Sequence variants of a minibinder against an iron-molybdenum cofactor biosynthesis domain

The target is a dinitrogenase iron-molybdenum cofactor biosynthesis domain-containing protein from Syntrophomonadaceae, or possibly one domain of it. The binder is a helical miniprotein of 82 residues.

Target sequence: MLIAIPKEGDMVCAHFGHCEEFTLYDTNAKTLKSVANPGHQPGFLPGFLKELGVELVIAGGMGGRAQDLFATQGIQLIVGISGSIDDVIVRFKKDELVSSGEVCSEHAHAGDCHS

Starting binder: PTRPEREAEERILMRMQNRANKLVAGFIREEGGMSKAARLKRARRIVRKLRKLRDRARRHGFPDIEENAKAMMKVAREEANQ

Structure prediction before any mutation:
Amino acid sequence: MLIAIPKEGDMVCAHFGHCEEFTLYDTNAKTLKSVANPGHQPGFLPGFLKELGVELVIAGGMGGRAQDLFATQGIQLIVGISGSIDDVIVRFKKDELVSSGEVCSEHAHAGDCHS
Amino acid sequence: PTRPEREAEERILMRMQNRANKLVAGFIREEGGMSKAARLKRARRIVRKLRKLRDRARRHGFPDIEENAKAMMKVAREEANQ
Repeated sequence: MLIAIPKEGDMVCAHFGHCEEFTLYDTNAKTLKSVANPGHQPGFLPGFLKELGVELVIAGGMGGRAQDLFATQGIQLIVGISGSIDDVIVRFKKDELVSSGEVCSEHAHAGDCHS
Repeated sequence: PTRPEREAEERILMRMQNRANKLVAGFIREEGGMSKAARLKRARRIVRKLRKLRDRARRHGFPDIEENAKAMMKVAREEANQ
């Protein structure tokens, strides 16, 4: 499975539309690579990630239009995730990531957008 | 340029971008097994196409496409060094 995690430095990007890079995690090869974001417009990255064969995106805040574009491409989402890229991968391997279910924390029960 | 002329130029640039993005994505997905020389040769071809796209986008005033091409050149160069 190929997973993309939009990031800023070593941290999951707080706002999907402003990420400068993403981590490409191949669960079969157990490899990580950083890839520059080829464009900040909402349609560039979902289309490119589909072309790469990405099946899952793990992201922080993501607007409804961006979520719709990923759904159109058939890419699964886990949203409302924060923390370092390494921590998120550890939590993913343990099956401990839970999407907030909504665009940002307005509907999160325990303040996932809370620190 | 008129609005139809600008739209026609954008369509040309978008086709070039889509073709280049497919080449970059295929290069990223390539399993290890290519010689270092073959990887460098493939990357040089891809970067050449992206440079043409970047220069055309700059000349015709499409900064988003220009920036995409620059980012993809970086991606292709980094992949060649894998």

The site spans a helical face of the target (Phe44, Phe48, Glu51, Leu52), neighboring strand residues (Glu21, Leu24 and Lys33 through Ala36) and a loop (Asn37, Pro38, Gly39, Gln41). The binder meets it with helices 1 and 3. All structures and binding outcomes here come from computation, and none is measured. Each round makes an edit to the current lead, which at first is the starting binder.

1. Arg29Met changes a helix 1 residue that rests against target Leu2 and Leu52. According to the structural model, binding is essentially unaffected, and the starting binder remains the current lead. Methionine keeps only the Leu52 contact, while binder Asn21 reaches target Phe44 and binder Gln82 hydrogen bonds to target Lys33. The arginine's charge seems to matter little in this background.

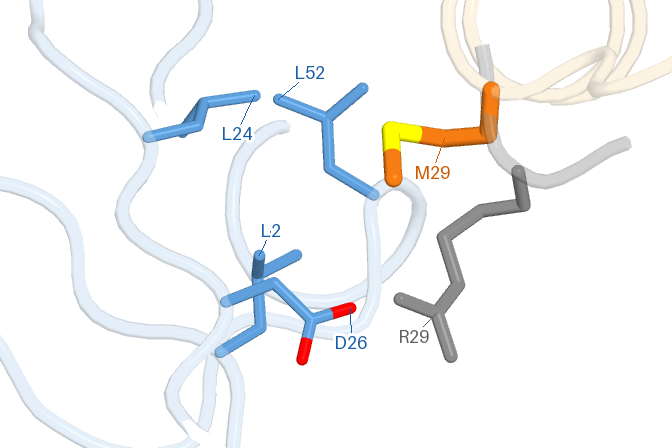
Arg29Met, with the old side chain in gray, the new one in orange, and target Leu2, Leu24, Asp26 and Leu52 in blue. Each close-up shows one of several predicted models, with close polar atoms joined by dashes; the text follows the consensus of the predictions, so the two can differ.

2. Glu78Gln alters a helix 3 residue with no consistent target contact. Taken on its own, the edit appears to favor predicted binding, and it is carried forward. Gln78 hydrogen bonds to the backbone of target Ala36, and binder Gln17 and Asn21 both meet target Phe44. An amide can donate a hydrogen bond where a carboxylate cannot, which probably suits the exposed backbone of this strand.

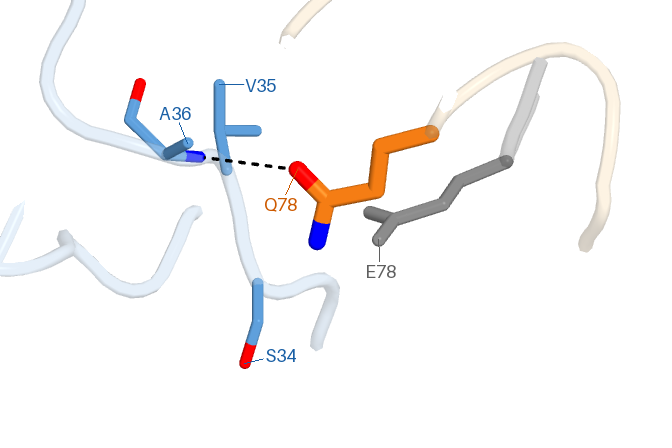
Glu78Gln beside target Ser34, Val35 and Ala36.

3. Ala71Gly removes a helix 3 methyl group that sits against target Pro38. The edit is a predicted gain for binding and joins the current lead. Glycine only grazes Pro38, and target Phe44 gains binder Asp64 as a neighbor while losing binder Asn21 and Met72. Glycine usually costs helix stability, and these contacts do not explain the improvement.

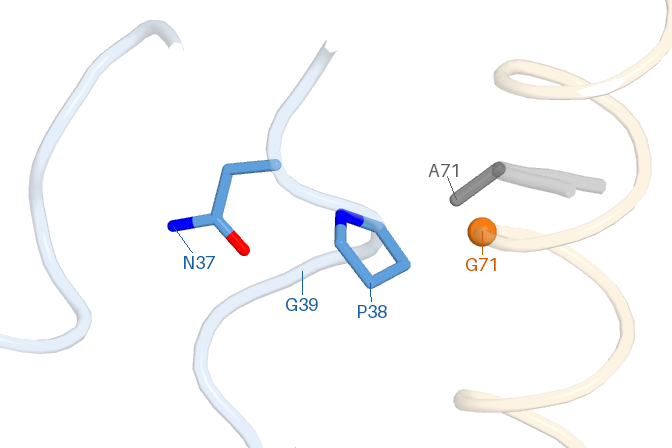
Ala71Gly beside target Asn37, Pro38 and Gly39.

4. Asn21Tyr puts a large aromatic side chain on helix 1, where asparagine touches target Phe48. The computed verdict is that this is strongly destabilizing for binding, so Asn21 stays. Tyrosine lies against target Phe44 and Glu51 instead. Binder Gln78 gains hydrogen bonds, but binder Ile28, Asp64 and Met72 lose target Phe48, Phe44 and Pro38, respectively. The ring may be too bulky to let the surrounding interface settle.

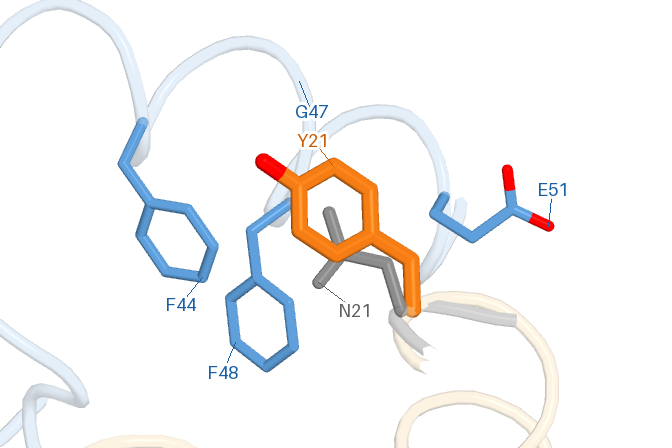
Asn21Tyr with target Phe44, Gly47, Phe48 and Glu51.

5. Glu79Met replaces a helix 3 residue that forms a salt bridge with target Lys33. Relative to the current lead, the edit seems to favor complex formation in the model, and it is kept. Methionine only brushes target Lys33, Ser34 and Val35. However, binder Glu31 takes over the salt bridge, and binder Arg29 trades its contact with target Leu52 for a hydrogen bond to the Glu51 backbone. The benefit may come from this rearrangement more than from methionine itself.

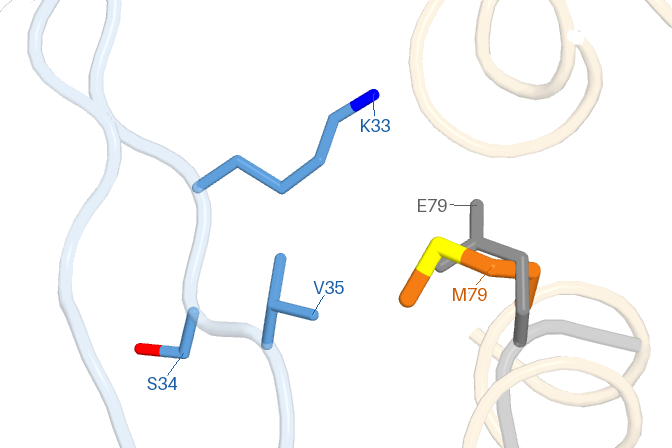
Glu79Met beside target Lys33, Ser34 and Val35.

6. Gly26Ala adds a methyl group at a helix 1 position that has no lasting contact with the target. The model suggests that affinity stays about where it was, and the edit is dropped. Alanine also sits clear of the target, although binder Met72 picks up target Pro38 and Phe48. Any benefit from alanine's greater helix propensity does not show.

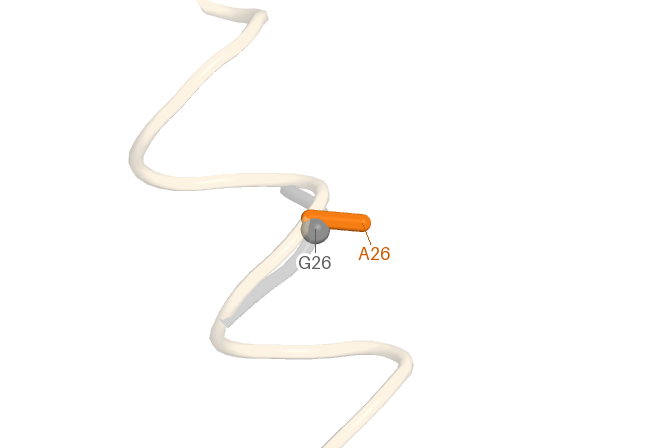
Gly26Ala, with no target residue close enough to be drawn.

7. Ile28Glu puts a charge on helix 1 where isoleucine nestles among target Val35, Phe48 and Leu52 and makes a backbone hydrogen bond to Lys33. According to the structural model, binding decreases sharply, so Ile28 stays. Glutamate keeps the hydrogen bond and the Leu52 contact and adds a salt bridge to Lys33. It loses Val35 and Phe48, though, and binder Val24 also leaves Phe48. A new ion pair apparently cannot repay the loss of hydrophobic packing here.

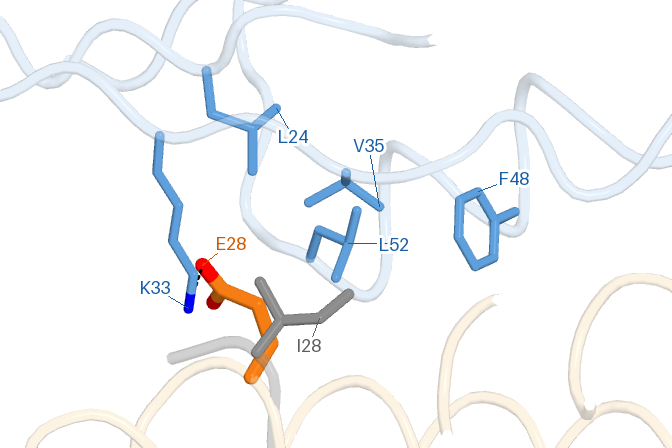
Ile28Glu among target Leu24, Lys33, Val35, Phe48 and Leu52.

8. Asn21Phe replaces an asparagine that now touches both target Phe44 and Phe48. Taken on its own, the edit appears to disfavor binding in the model, and it is not kept. Phenylalanine retains both neighbors and adds target Gly47, so lost contacts are not the explanation. As with tyrosine, an aromatic ring may be more than this space comfortably holds.

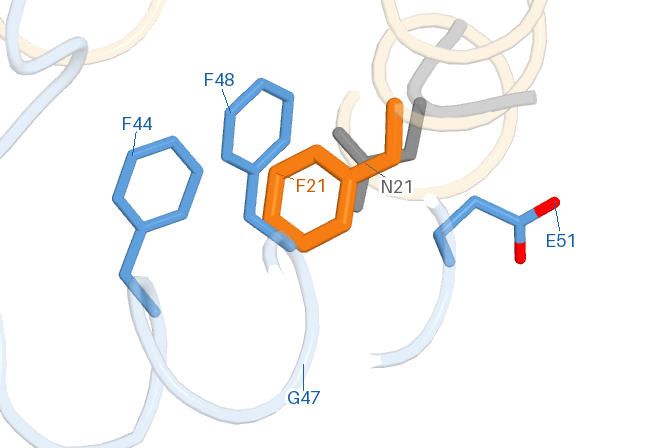
Asn21Phe with target Phe44, Gly47, Phe48 and Glu51.

9. Asn21Val gives the same position, next to target Phe44 and Phe48, a small branched side chain. The edit is a computed gain for binding and enters the current lead. Valine touches both phenylalanines and also target Glu51. Read alongside the two aromatic edits, this suggests that the site rewards a nonpolar surface of roughly asparagine's size.

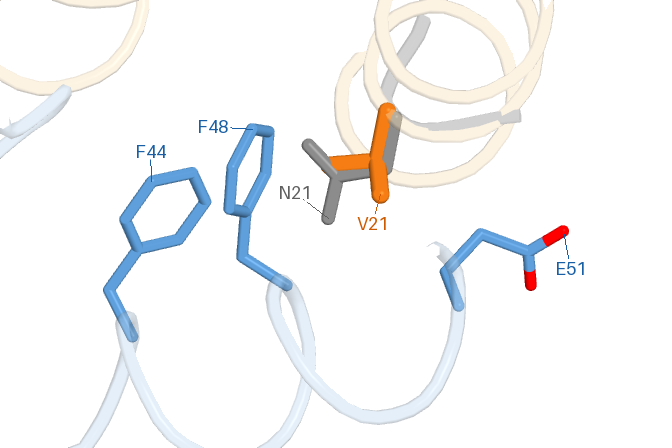
Asn21Val with target Phe44, Phe48 and Glu51.

10. Asp64Leu removes a charge from a helix 3 residue lying against target Gln41. The predicted verdict is neutral for binding, and the current lead is unchanged. Leucine meets the same glutamine and nothing new. This polar loop residue probably offers little for a hydrophobic side chain to bury.

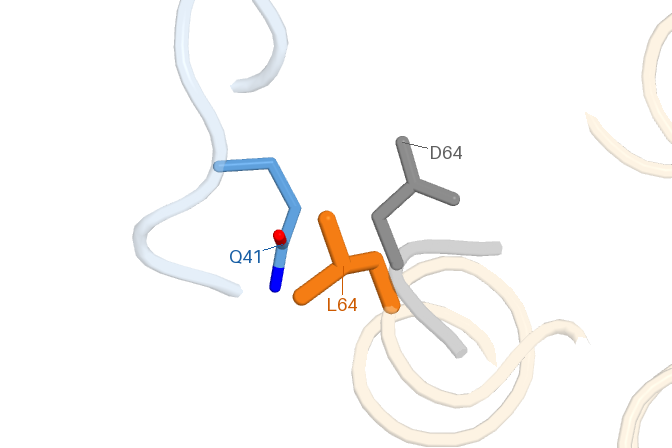
Asp64Leu beside target Gln41.

11. Glu31Gln neutralizes the helix 1 residue that is salt bridged to target Lys33. Relative to the current lead, modelled complex formation seems unaffected, and Glu31 stays. Glutamine hydrogen bonds to the same lysine, so a neutral polar partner appears to serve about as well as a charged one.

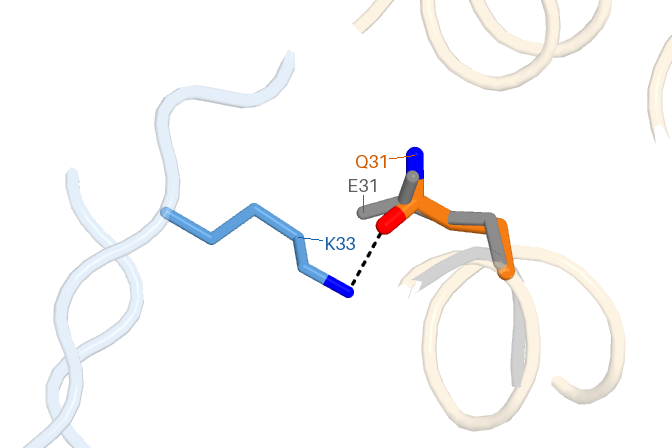
Glu31Gln beside target Lys33.

12. Gly32Ala changes a binder loop residue in marginal contact with target Lys33. The model suggests that affinity remains much as before, and the edit is set aside. Alanine has no persistent target contact, which fits a position that contributes little to the interface.

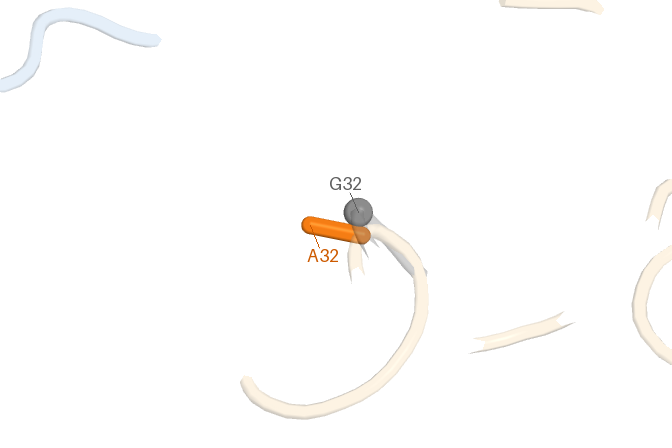
Gly32Ala, with no target residue near enough to be drawn.

13. Glu31Leu swaps the salt bridge partner of target Lys33 for a hydrocarbon side chain. According to the structural model, binding decreases, so Glu31 is retained. Leucine hardly reaches the lysine, and binder Ile28 loses target Phe48. Since glutamine is tolerated here, the likely cost is the loss of a polar interaction, more than the loss of charge.

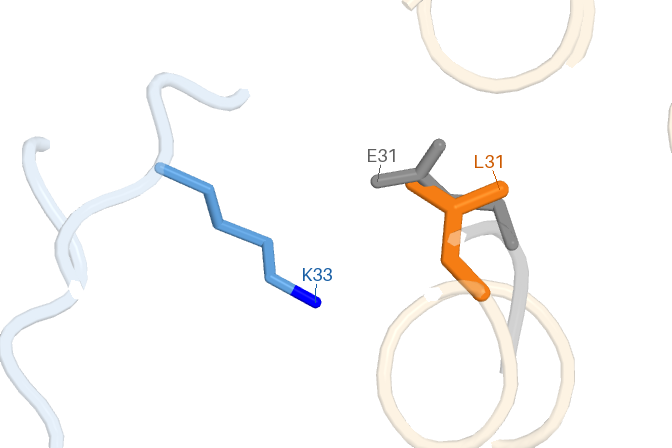
Glu31Leu beside target Lys33.

14. Arg29Tyr replaces an arginine that now hydrogen bonds to the backbone of target Glu51. Taken on its own, the edit appears to disfavor predicted binding, and it is discarded. Tyrosine loses that bond and only skims target Lys33. Binder Ile28 also slips off target Phe48, although binder Lys74 gains a hydrogen bond to the backbone of target Asn37. A rigid ring may fit less well than a flexible chain such as arginine or methionine. The lost bond could matter too, since the neutral methionine edit comes before that bond forms.

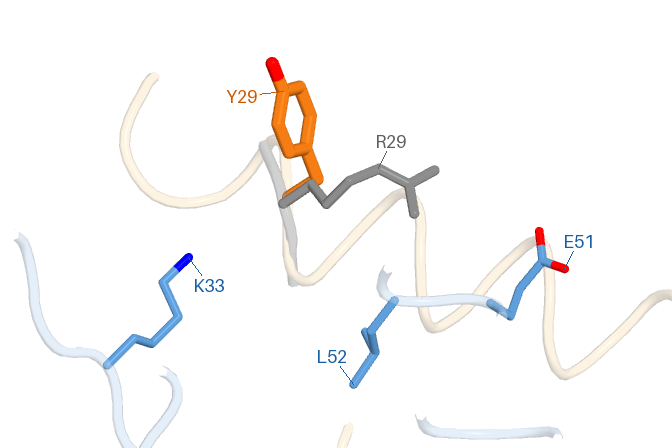
Arg29Tyr with target Lys33, Glu51 and Leu52.

15. Glu67Leu alters a helix 3 residue in glancing contact with target Pro38 and Gln41. The edit is predicted to be binding-neutral and is not carried forward. Leucine keeps only a faint touch on Pro38, so the position is probably too peripheral for this change to register.

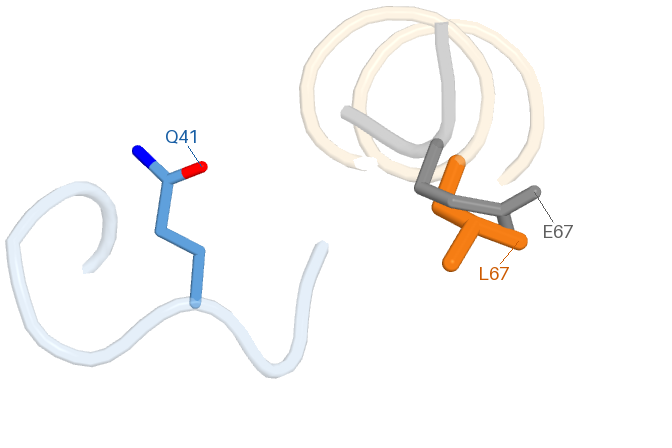
Glu67Leu near target Gln41.

16. Gly71Tyr places a large ring where glycine just reaches target Pro38. The computed verdict is neutral for binding, and Gly71 stays. Tyrosine lies along target Pro38, Gly39 and His40, while binder Val75 loses target Val35, so gains and losses may cancel. Glycine outranks alanine yet ties with tyrosine, which means no simple size rule describes this position.

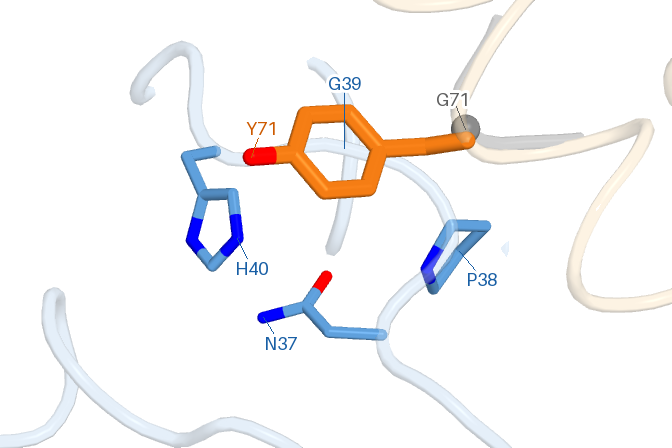
Gly71Tyr with target Asn37, Pro38, Gly39 and His40.

The best design overall is Asn21Val + Ala71Gly + Glu78Gln + Glu79Met. Its predicted binding is far better than that of the starting binder, and its interface is modelled with confidence.

Final binder: PTRPEREAEERILMRMQNRAVKLVAGFIREEGGMSKAARLKRARRIVRKLRKLRDRARRHGFPDIEENAKGMMKVARQMANQ

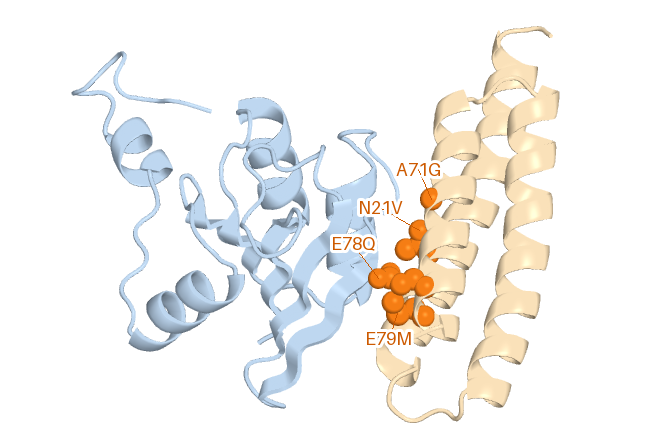
The final complex, with the target in pale blue, the binder in pale orange and the side chains that differ from the start as orange spheres.

The predictions favor a binder that covers target Phe44, Phe48 and Leu52 with compact aliphatic side chains. On helix 1, Val21, Val24, Ala25 and Ile28 do this, with direct evidence for valine at 21 and for isoleucine over glutamate at 28. Polar residues line the rim. Binder Lys22 and Arg29 engage target Glu51, and position 31 needs a partner for target Lys33, either glutamate or glutamine.

On helix 3, the predictions favor glutamine at 78, which in the final model hydrogen bonds to target Glu21 and to the backbone of Ser34 and Ala36. Nearby, binder Val75 covers target Val35, Ala36 and Pro38. Methionine is preferred to glutamate at 79, and glycine to alanine at 71, though neither makes much direct contact.

The things to avoid in the binder are aromatic rings at 21, a negative charge at 28, tyrosine at 29 and leucine at 31. Adding leucine at 64 or 67, or alanine at 26 or 32, brings no predicted benefit.